The target is a dinitrogenase iron-molybdenum cofactor biosynthesis protein from Thermoproteaceae: MIIVIPVVESNGKYYLSPHFGKAPKYAFIEVKGKEFNIVDVVNNPVPPSIEGGGRGRAIADLIISKGAEAVIALEVGPGAFRFLKEANIRIYYYPPRRGLIPIEDALDAFINGKLEEGLEPREID

The starting binder is a nanobody, numbered straight along its chain: QVQLQESGGGLVQAGGSLRLSCAVSGIIPSDINMYWYRQAPGKQRELVAIIKSDGKTRYADSAKGRFTISRDNTKNTVYLQMDNLKPEDTAVYYCNALYEAETYWGQGTQVTVSS

Co-folded model of the target and the binder:
Amino acid sequence: MIIVIPVVESNGKYYLSPHFGKAPKYAFIEVKGKEFNIVDVVNNPVPPSIEGGGRGRAIADLIISKGAEAVIALEVGPGAFRFLKEANIRIYYYPPRRGLIPIEDALDAFINGKLEEGLEPREID
Amino acid sequence: QVQLQESGGGLVQAGGSLRLSCAVSGIIPSDINMYWYRQAPGKQRELVAIIKSDGKTRYADSAKGRFTISRDNTKNTVYLQMDNLKPEDTAVYYCNALYEAETYWGQGTQVTVSS
Repeated sequence: MIIVIPVVESNGKYYLSPHFGKAPKYAFIEVKGKEFNIVDVVNNPVPPSIEGGGRGRAIADLIISKGAEAVIALEVGPGAFRFLKEANIRIYYYPPRRGLIPIEDALDAFINGKLEEGLEPREID
Repeated sequence: QVQLQESGGGLVQAGGSLRLSCAVSGIIPSDINMYWYRQAPGKQRELVAIIKSDGKTRYADSAKGRFTISRDNTKNTVYLQMDNLKPEDTAVYYCNALYEAETYWGQGTQVTVSS
């Protein structure tokens, strides 16, 4: 299974981005059984200075093109949520907490069936 | 090997009730989140209810107040109690789990609500 996580890179490590649509990068991870491997890390296809309705579509198209079947994120806004659900991509929310969240923590929770699939968009602070 | 098997569907008049069952083998259903989905003819499959490993539940707006997801850990069975059924609830209902990066579906059970 290929999953995608919006990430921030710091000191050679990846952490969950606080935002979905304005994440600097997206990590694509192959998950098989209890093992995972990062297979690609790509820059956000939309420059941070661009506003308007095209951001969510462009990110969803990237995610679809990489064959991702699921997203793990802290939040997903209404536009991106709709595009991902229309593409049959499941959305999993990691519980909000203070500080940087290593993607390994999110992947472990996902592998163990502990992440809640989102019924609706979620925006935090 | 993980297997999910739904049962309890059928024909019911509007305002009626049904209880769907999902027999689970190959995983312990209390250790993971379990889901009910439904798919009406010509529509996309939609998430209806969630029971989390900690016992907390979530419902789609269309199901709130009418549907109750539960599980019996001694029988490895997840239930969907559906009350005050409406014709728009007519769909195939699927039990679902995601575990170790694999998505598991049952064969589905048909629910038909007549007016």

The site centres on the target's loop from Gly113 to Glu120, the helix end just before it, and strand residues including Arg90 and Tyr92. The nanobody meets it with all three CDRs and part of its framework. All structures and binding changes here are computed, not measured.

With glutamate 100 to tryptophan and alanine 101 to leucine, the binder is expected to bind less tightly. In the starting CDR3, Glu100 forms a salt bridge with target Lys34 and a backbone hydrogen bond with Ile111, while Ala101 rests on Val31. The mutant has no reliable pose. Lost charge pairing or added bulk could be responsible.

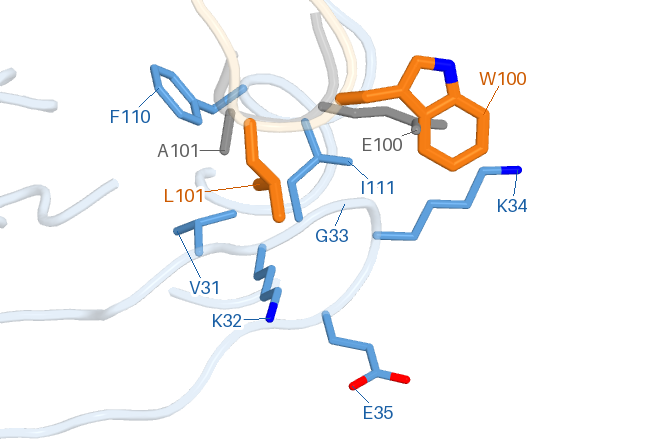
Glutamate 100 to tryptophan and alanine 101 to leucine, overlaid on the earlier pose near target Val31, Lys34 and Ile111, with old side chains gray, new ones orange and target residues blue. Dashes in these pictures mark polar contacts in a single prediction; a bond that most other predictions lack is treated as absent in the text.

The mutant with isoleucine 50 to asparagine and leucine 98 to glutamine is predicted to lose affinity. Ile50 in CDR2 lies against target Leu119, and Leu98 in CDR3 against Tyr92 and Phe110. Both hydrophobic contacts would now have to be made by polar amides, which may be why no convincing complex emerges.

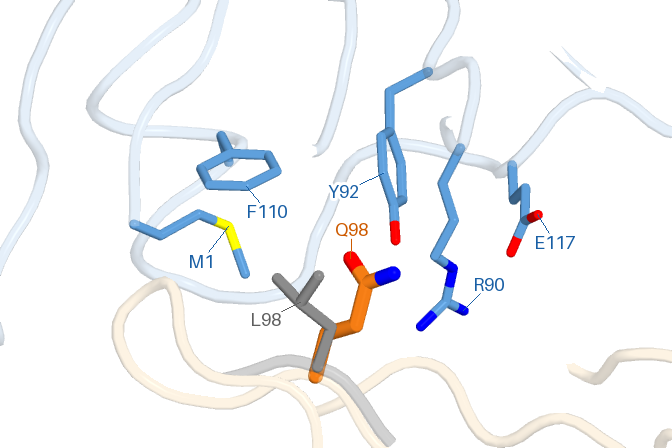
Leucine 98 to glutamine, overlaid on the earlier pose beside target Tyr92 and Phe110.

What serine 53 to glycine does, basically, is leave predicted binding about where it was. Ser53 in CDR2 only grazes target Lys114, so there seems little to lose. Glycine makes no lasting contact, and neighbouring Lys52 stops packing against target Glu116. The starting design remains the current lead.

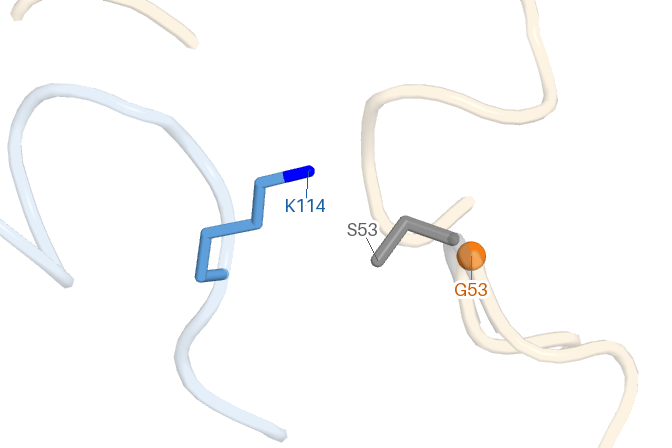
Serine 53 to glycine next to target Lys114.

In the calculations, leucine 98 to aspartate with tyrosine 99 to glycine weakens binding. The first puts a charge where leucine covers target Tyr92 and Phe110. The second removes the ring lying on target Asn112 and probably loosens CDR3. Either could account for the lack of a dependable pose.

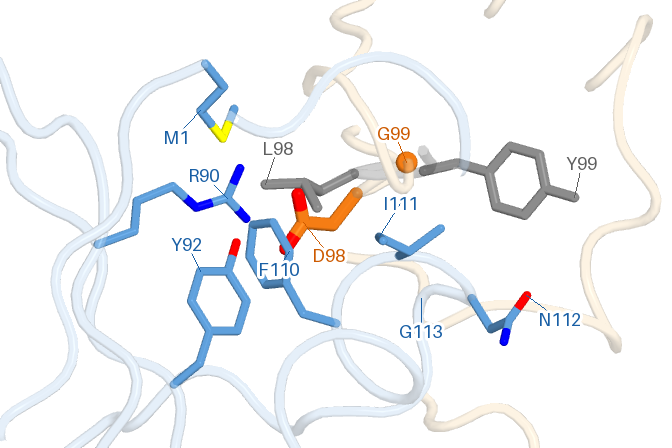
Leucine 98 to aspartate and tyrosine 99 to glycine, overlaid on the earlier pose near target Tyr92, Phe110 and Asn112.

With aspartate 31 to asparagine and isoleucine 50 to lysine, expect looser binding. Asp31 in CDR1 has a backbone hydrogen bond with target Lys114, which an asparagine could in principle keep. I suspect the charged lysine replacing the hydrophobic contact with target Leu119, but the mutant's placement is uncertain and the mutations aren't separated.

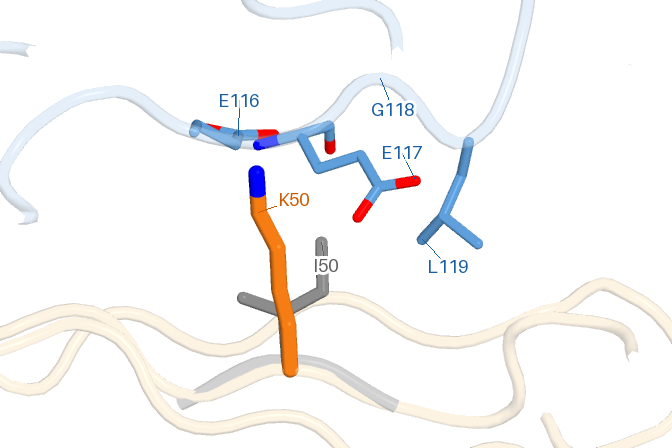
Isoleucine 50 to lysine, overlaid on the earlier pose beside target Glu116 and Leu119.

The tyrosine 35 to glutamine, tyrosine 99 to aspartate mutant should lose affinity, by prediction. Tyr35 in CDR1 hydrogen bonds to the backbone of target Leu115 and Glu117 and leans on Glu117. Glutamine can hydrogen bond too, but is shorter and floppier, and aspartate offers target Asn112 much less surface than Tyr99 does. No trustworthy pose results.

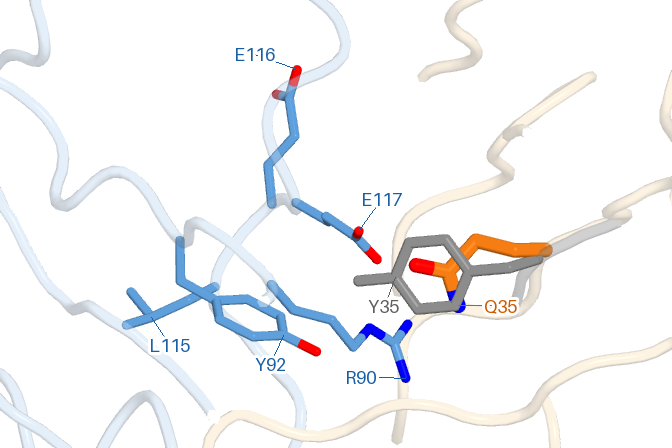
Tyrosine 35 to glutamine, overlaid on the earlier pose near target Leu115 and Glu117.

Aspartate 31 to glutamate with glutamate 102 to glutamine gives a large boost in modelled binding. The contacts don't explain it: Glu31 keeps the backbone hydrogen bond with target Lys114, and CDR3 position 102 has no steady partner before or after. The longer acid or the removed negative charge might help. Both mutations go into the new lead.

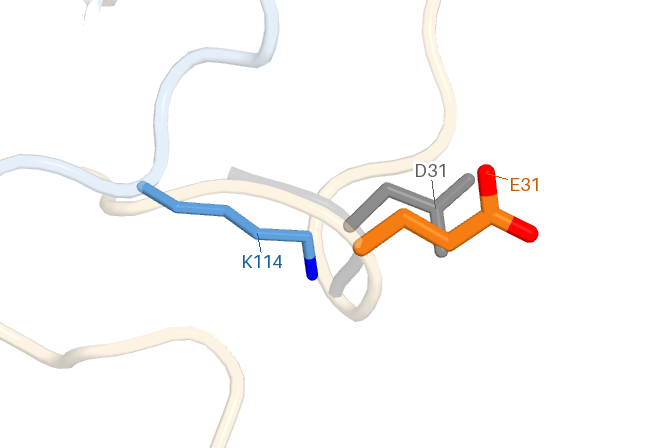
Aspartate 31 to glutamate beside target Lys114.

Arginine 58 to threonine with threonine 103 to glycine is predicted to weaken binding sharply. Arg58 in CDR2 packs against target Glu116 and forms a salt bridge with it, which a short, neutral threonine cannot do. Thr103 in CDR3 only brushes target Met1 and Arg90, though glycine there could make the loop more mobile. The mutant finds no reliable pose.

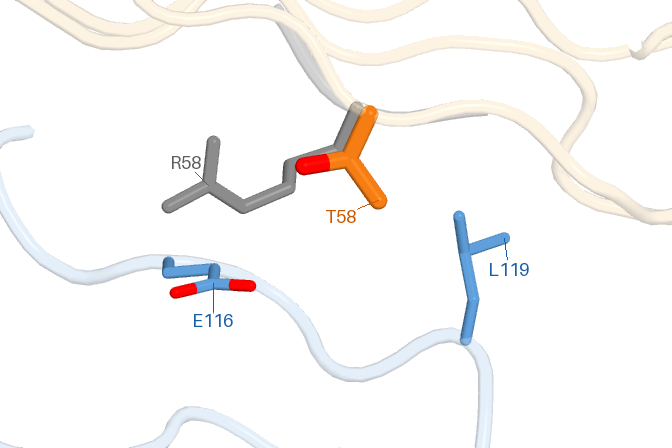
Arginine 58 to threonine near target Glu116 and Leu119.

With threonine 103 to aspartate, the binder is expected to bind about as tightly as the current lead. The faint contact with target Met1 and Arg90 gives way to a salt bridge with target Arg57, but in a different pose. That says little about aspartate at the original site, and the lead is unchanged.

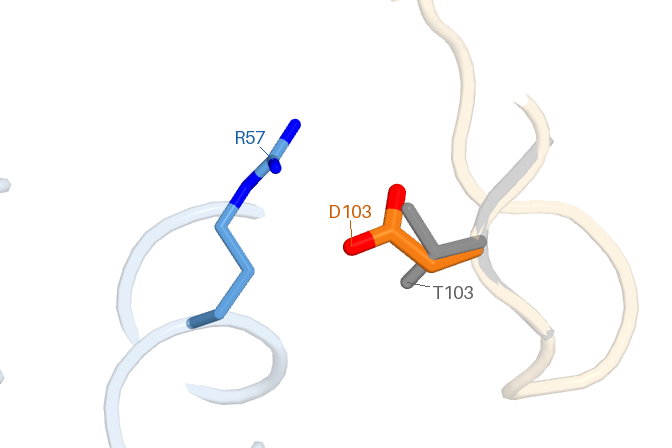
Threonine 103 to aspartate near target Arg57, with the old binder overlaid on the new pose.

The mutant carrying asparagine 33 to phenylalanine and alanine 101 to methionine is predicted to lose a lot of affinity. Asn33 in CDR1 pairs backbone to backbone with target Gly113, hydrogen bonds to the backbone of Lys114 and Leu115, and packs on Lys114. Phenylalanine's side chain can't make such bonds, and methionine may crowd target Val31. The complex can't be placed with confidence.

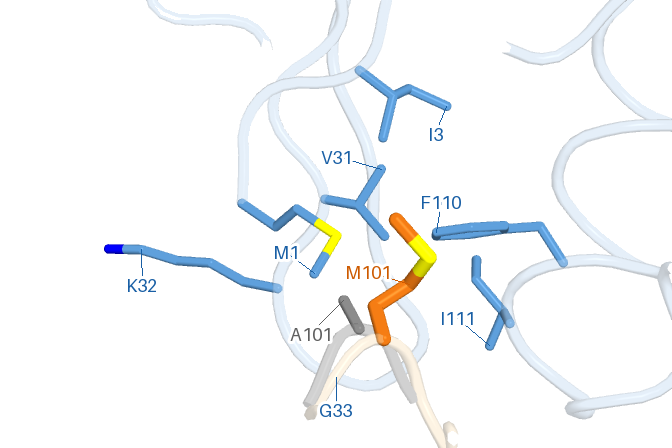
Alanine 101 to methionine, overlaid on the earlier pose near target Val31, Phe110 and Ile111.

What serine 53 to phenylalanine does is boost predicted binding. Where serine hardly reaches target Lys114, the ring now lies against it. Lysine has a long hydrocarbon stem that suits an aromatic neighbour, so this probably adds useful packing where serine and glycine offer almost none. Phe53 joins the lead.

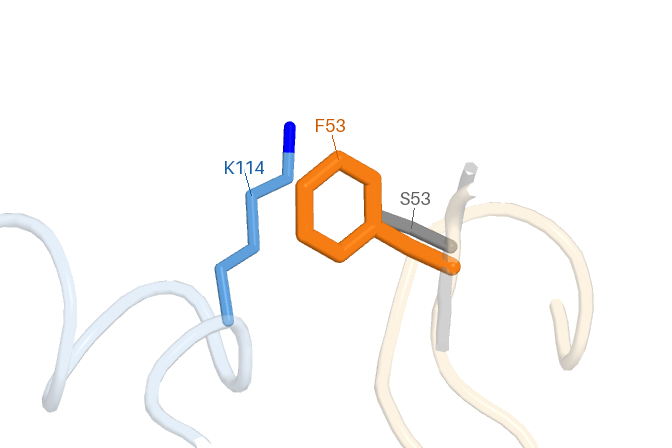
Serine 53 to phenylalanine beside target Lys114.

In the models, tyrosine 99 to proline weakens binding severely. It takes away the ring on target Asn112 and leaves no credible pose. Proline also restricts the backbone right between Leu98 and Glu100, so it may pull both neighbours off their contacts.

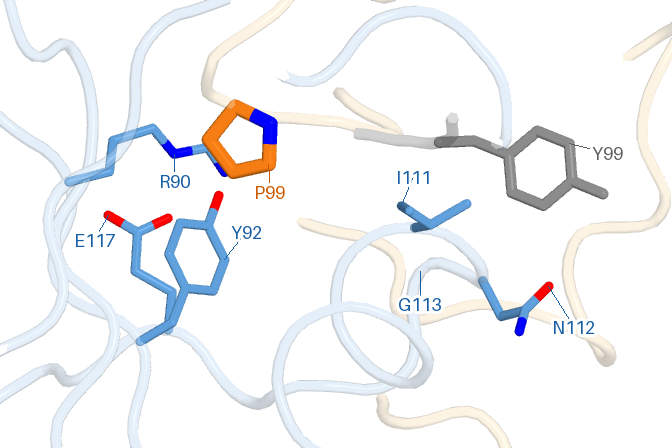
Tyrosine 99 to proline, overlaid on the earlier pose near target Ile111, Asn112 and Gly113.

With tyrosine 99 to valine and alanine 101 to glutamate, the binder is expected to bind far less tightly. Valine has less surface for target Asn112, and glutamate brings bulk and charge up against hydrophobic target Val31. The pose is too uncertain to show which matters more.

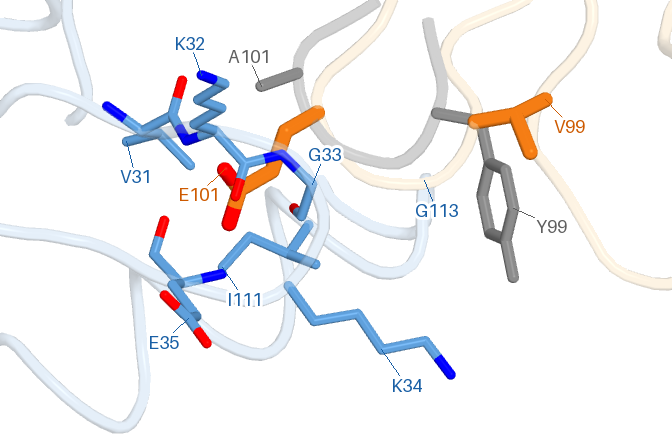
Tyrosine 99 to valine and alanine 101 to glutamate, overlaid on the earlier pose near target Val31, Lys34 and Ile111.

The threonine 103 to proline mutant is predicted to gain affinity. Proline itself only skims target Met1 and no longer reaches Arg90, but nearby Ala101 now packs against Met1. My reading is that proline, here at the edge of the interface, steadies CDR3 in a helpful shape. It is carried forward.

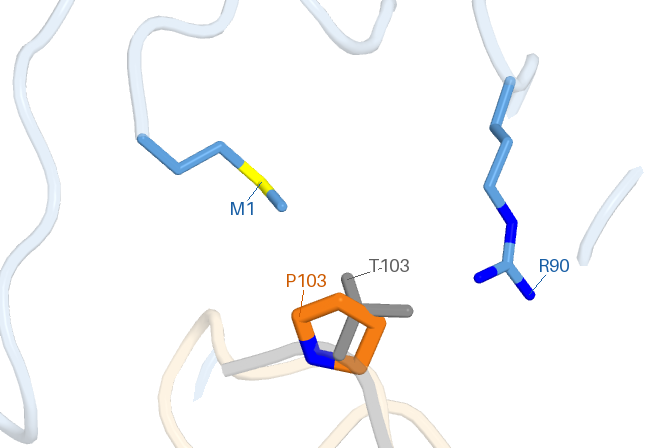
Threonine 103 to proline near target Met1 and Arg90.

Asparagine 33 to glutamate cuts modelled binding drastically, with no dependable pose. Asparagine's amide can donate hydrogen bonds to the target backbone at Lys114 and Leu115. Glutamate is longer, can only accept them, and would sit near acidic target Glu116 and Glu117. Like phenylalanine, it lacks the small donor this spot seems to need.

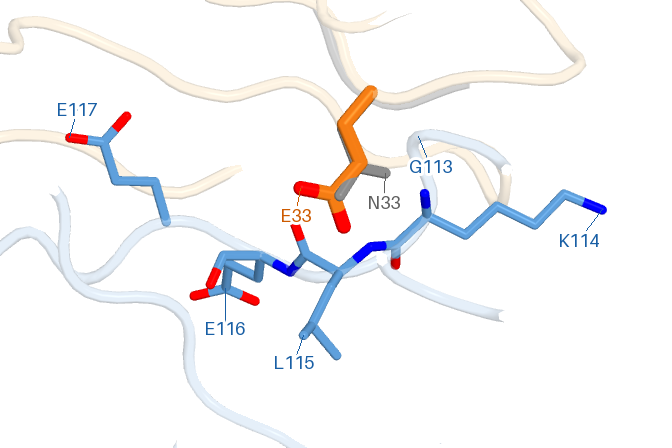
Asparagine 33 to glutamate, overlaid on the earlier pose along target Gly113 to Glu117.

Phenylalanine 53 to tyrosine with tyrosine 59 to valine is predicted to strengthen binding. Tyr53 keeps a ring against target Lys114, and Val59 in CDR2 is as marginal to target Leu119 as the tyrosine it replaces. The contacts don't reveal the reason, so neither mutation gets sole credit. Both enter the lead.

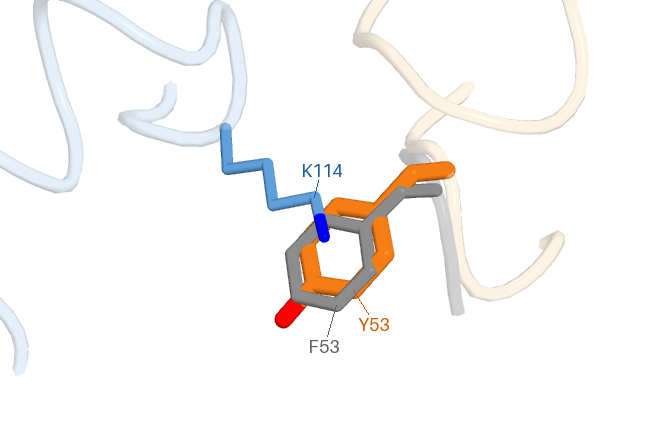
Phenylalanine 53 to tyrosine beside target Lys114.

With tyrosine 35 to phenylalanine, expect much weaker binding. The ring still rests on target Glu117, but without the hydroxyl the hydrogen bonds to the Leu115 and Glu117 backbone disappear. Framework Gln44 also loses its bond to the backbone of target Lys85. The mutant picks up a backbone hydrogen bond between Glu31 and target Lys114, and Ile50 packing on target Glu116, but these apparently can't make up for the hydroxyl.

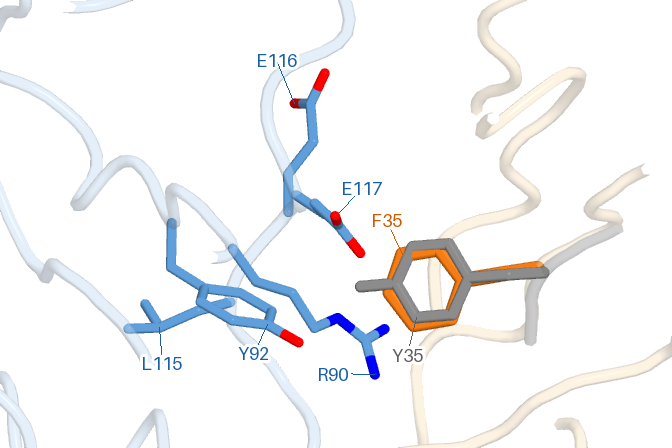
Tyrosine 35 to phenylalanine near target Leu115 and Glu117.

The isoleucine 50 to asparagine mutant, this time with no other mutation, is predicted to lose much of its affinity. Asparagine hydrogen bonds to target Glu116 instead of packing on Leu119, and framework Tyr37 stops packing against target Arg90. A new polar bond seems a poor trade for covering leucine, consistent with the earlier asparagine and lysine double mutants.

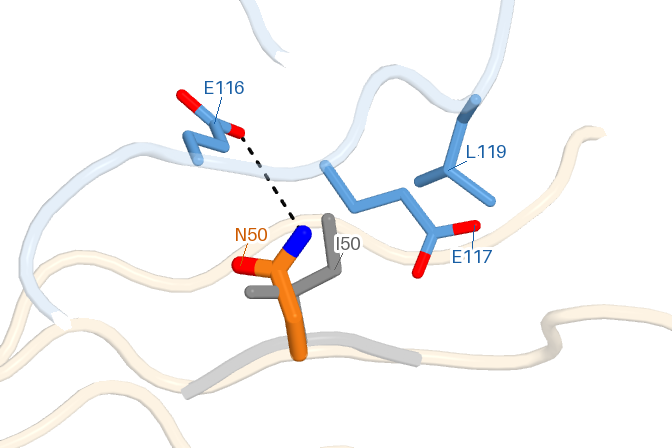
Isoleucine 50 to asparagine near target Glu116, Glu117 and Leu119.

The best design overall carries aspartate 31 to glutamate, serine 53 to tyrosine, tyrosine 59 to valine, glutamate 102 to glutamine and threonine 103 to proline. It has a confidently modelled interface and is predicted to bind far better than the start: QVQLQESGGGLVQAGGSLRLSCAVSGIIPSEINMYWYRQAPGKQRELVAIIKYDGKTRVADSAKGRFTISRDNTKNTVYLQMDNLKPEDTAVYYCNALYEAQPYWGQGTQVTVSS

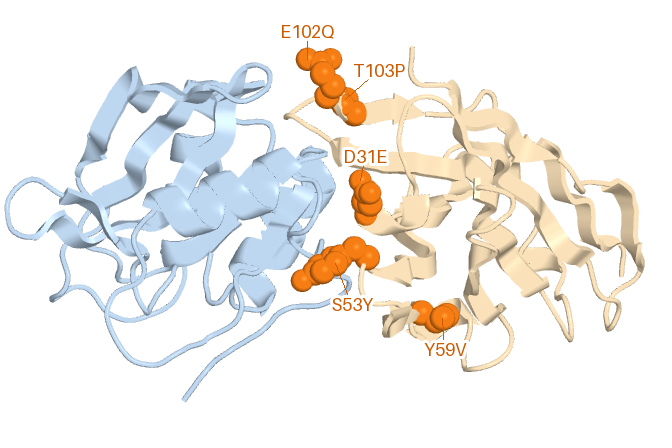
The final complex, with the target pale blue, the binder pale orange and side chains that differ from the start as orange spheres.

So the predictions favor a binder that hydrogen bonds to the target's backbone from Gly113 to Glu117, using a small amide at position 33 and a tyrosine, hydroxyl included, at 35. Around that they favor a hydrophobic residue at 50 for target Leu119, an aromatic ring at 53 for target Lys114, and Tyr99 against target Asn112. Leu98 on target Tyr92 and Phe110, a small Ala101 by Val31, Glu100 by Lys34 and Arg58 on Glu116 also look worth keeping, though these were only changed in pairs.

The framework contributes too, through contacts never mutated here: Tyr37 with target Arg90 and Glu117, Leu47 with Glu117 and Leu119, and Gln44 with Lys85, Glu86 and Asn88. Binder Asp61 sits near the like-charged target Glu120, an untested possible weak spot.

The predicted gains come from the rim, including proline at 103 and the paired mutations at 31 and 102. Avoid polar or charged groups on the hydrophobic patches, proline in the contacting middle of CDR3, and anything that strips the hydrogen bond donors from positions 33 and 35.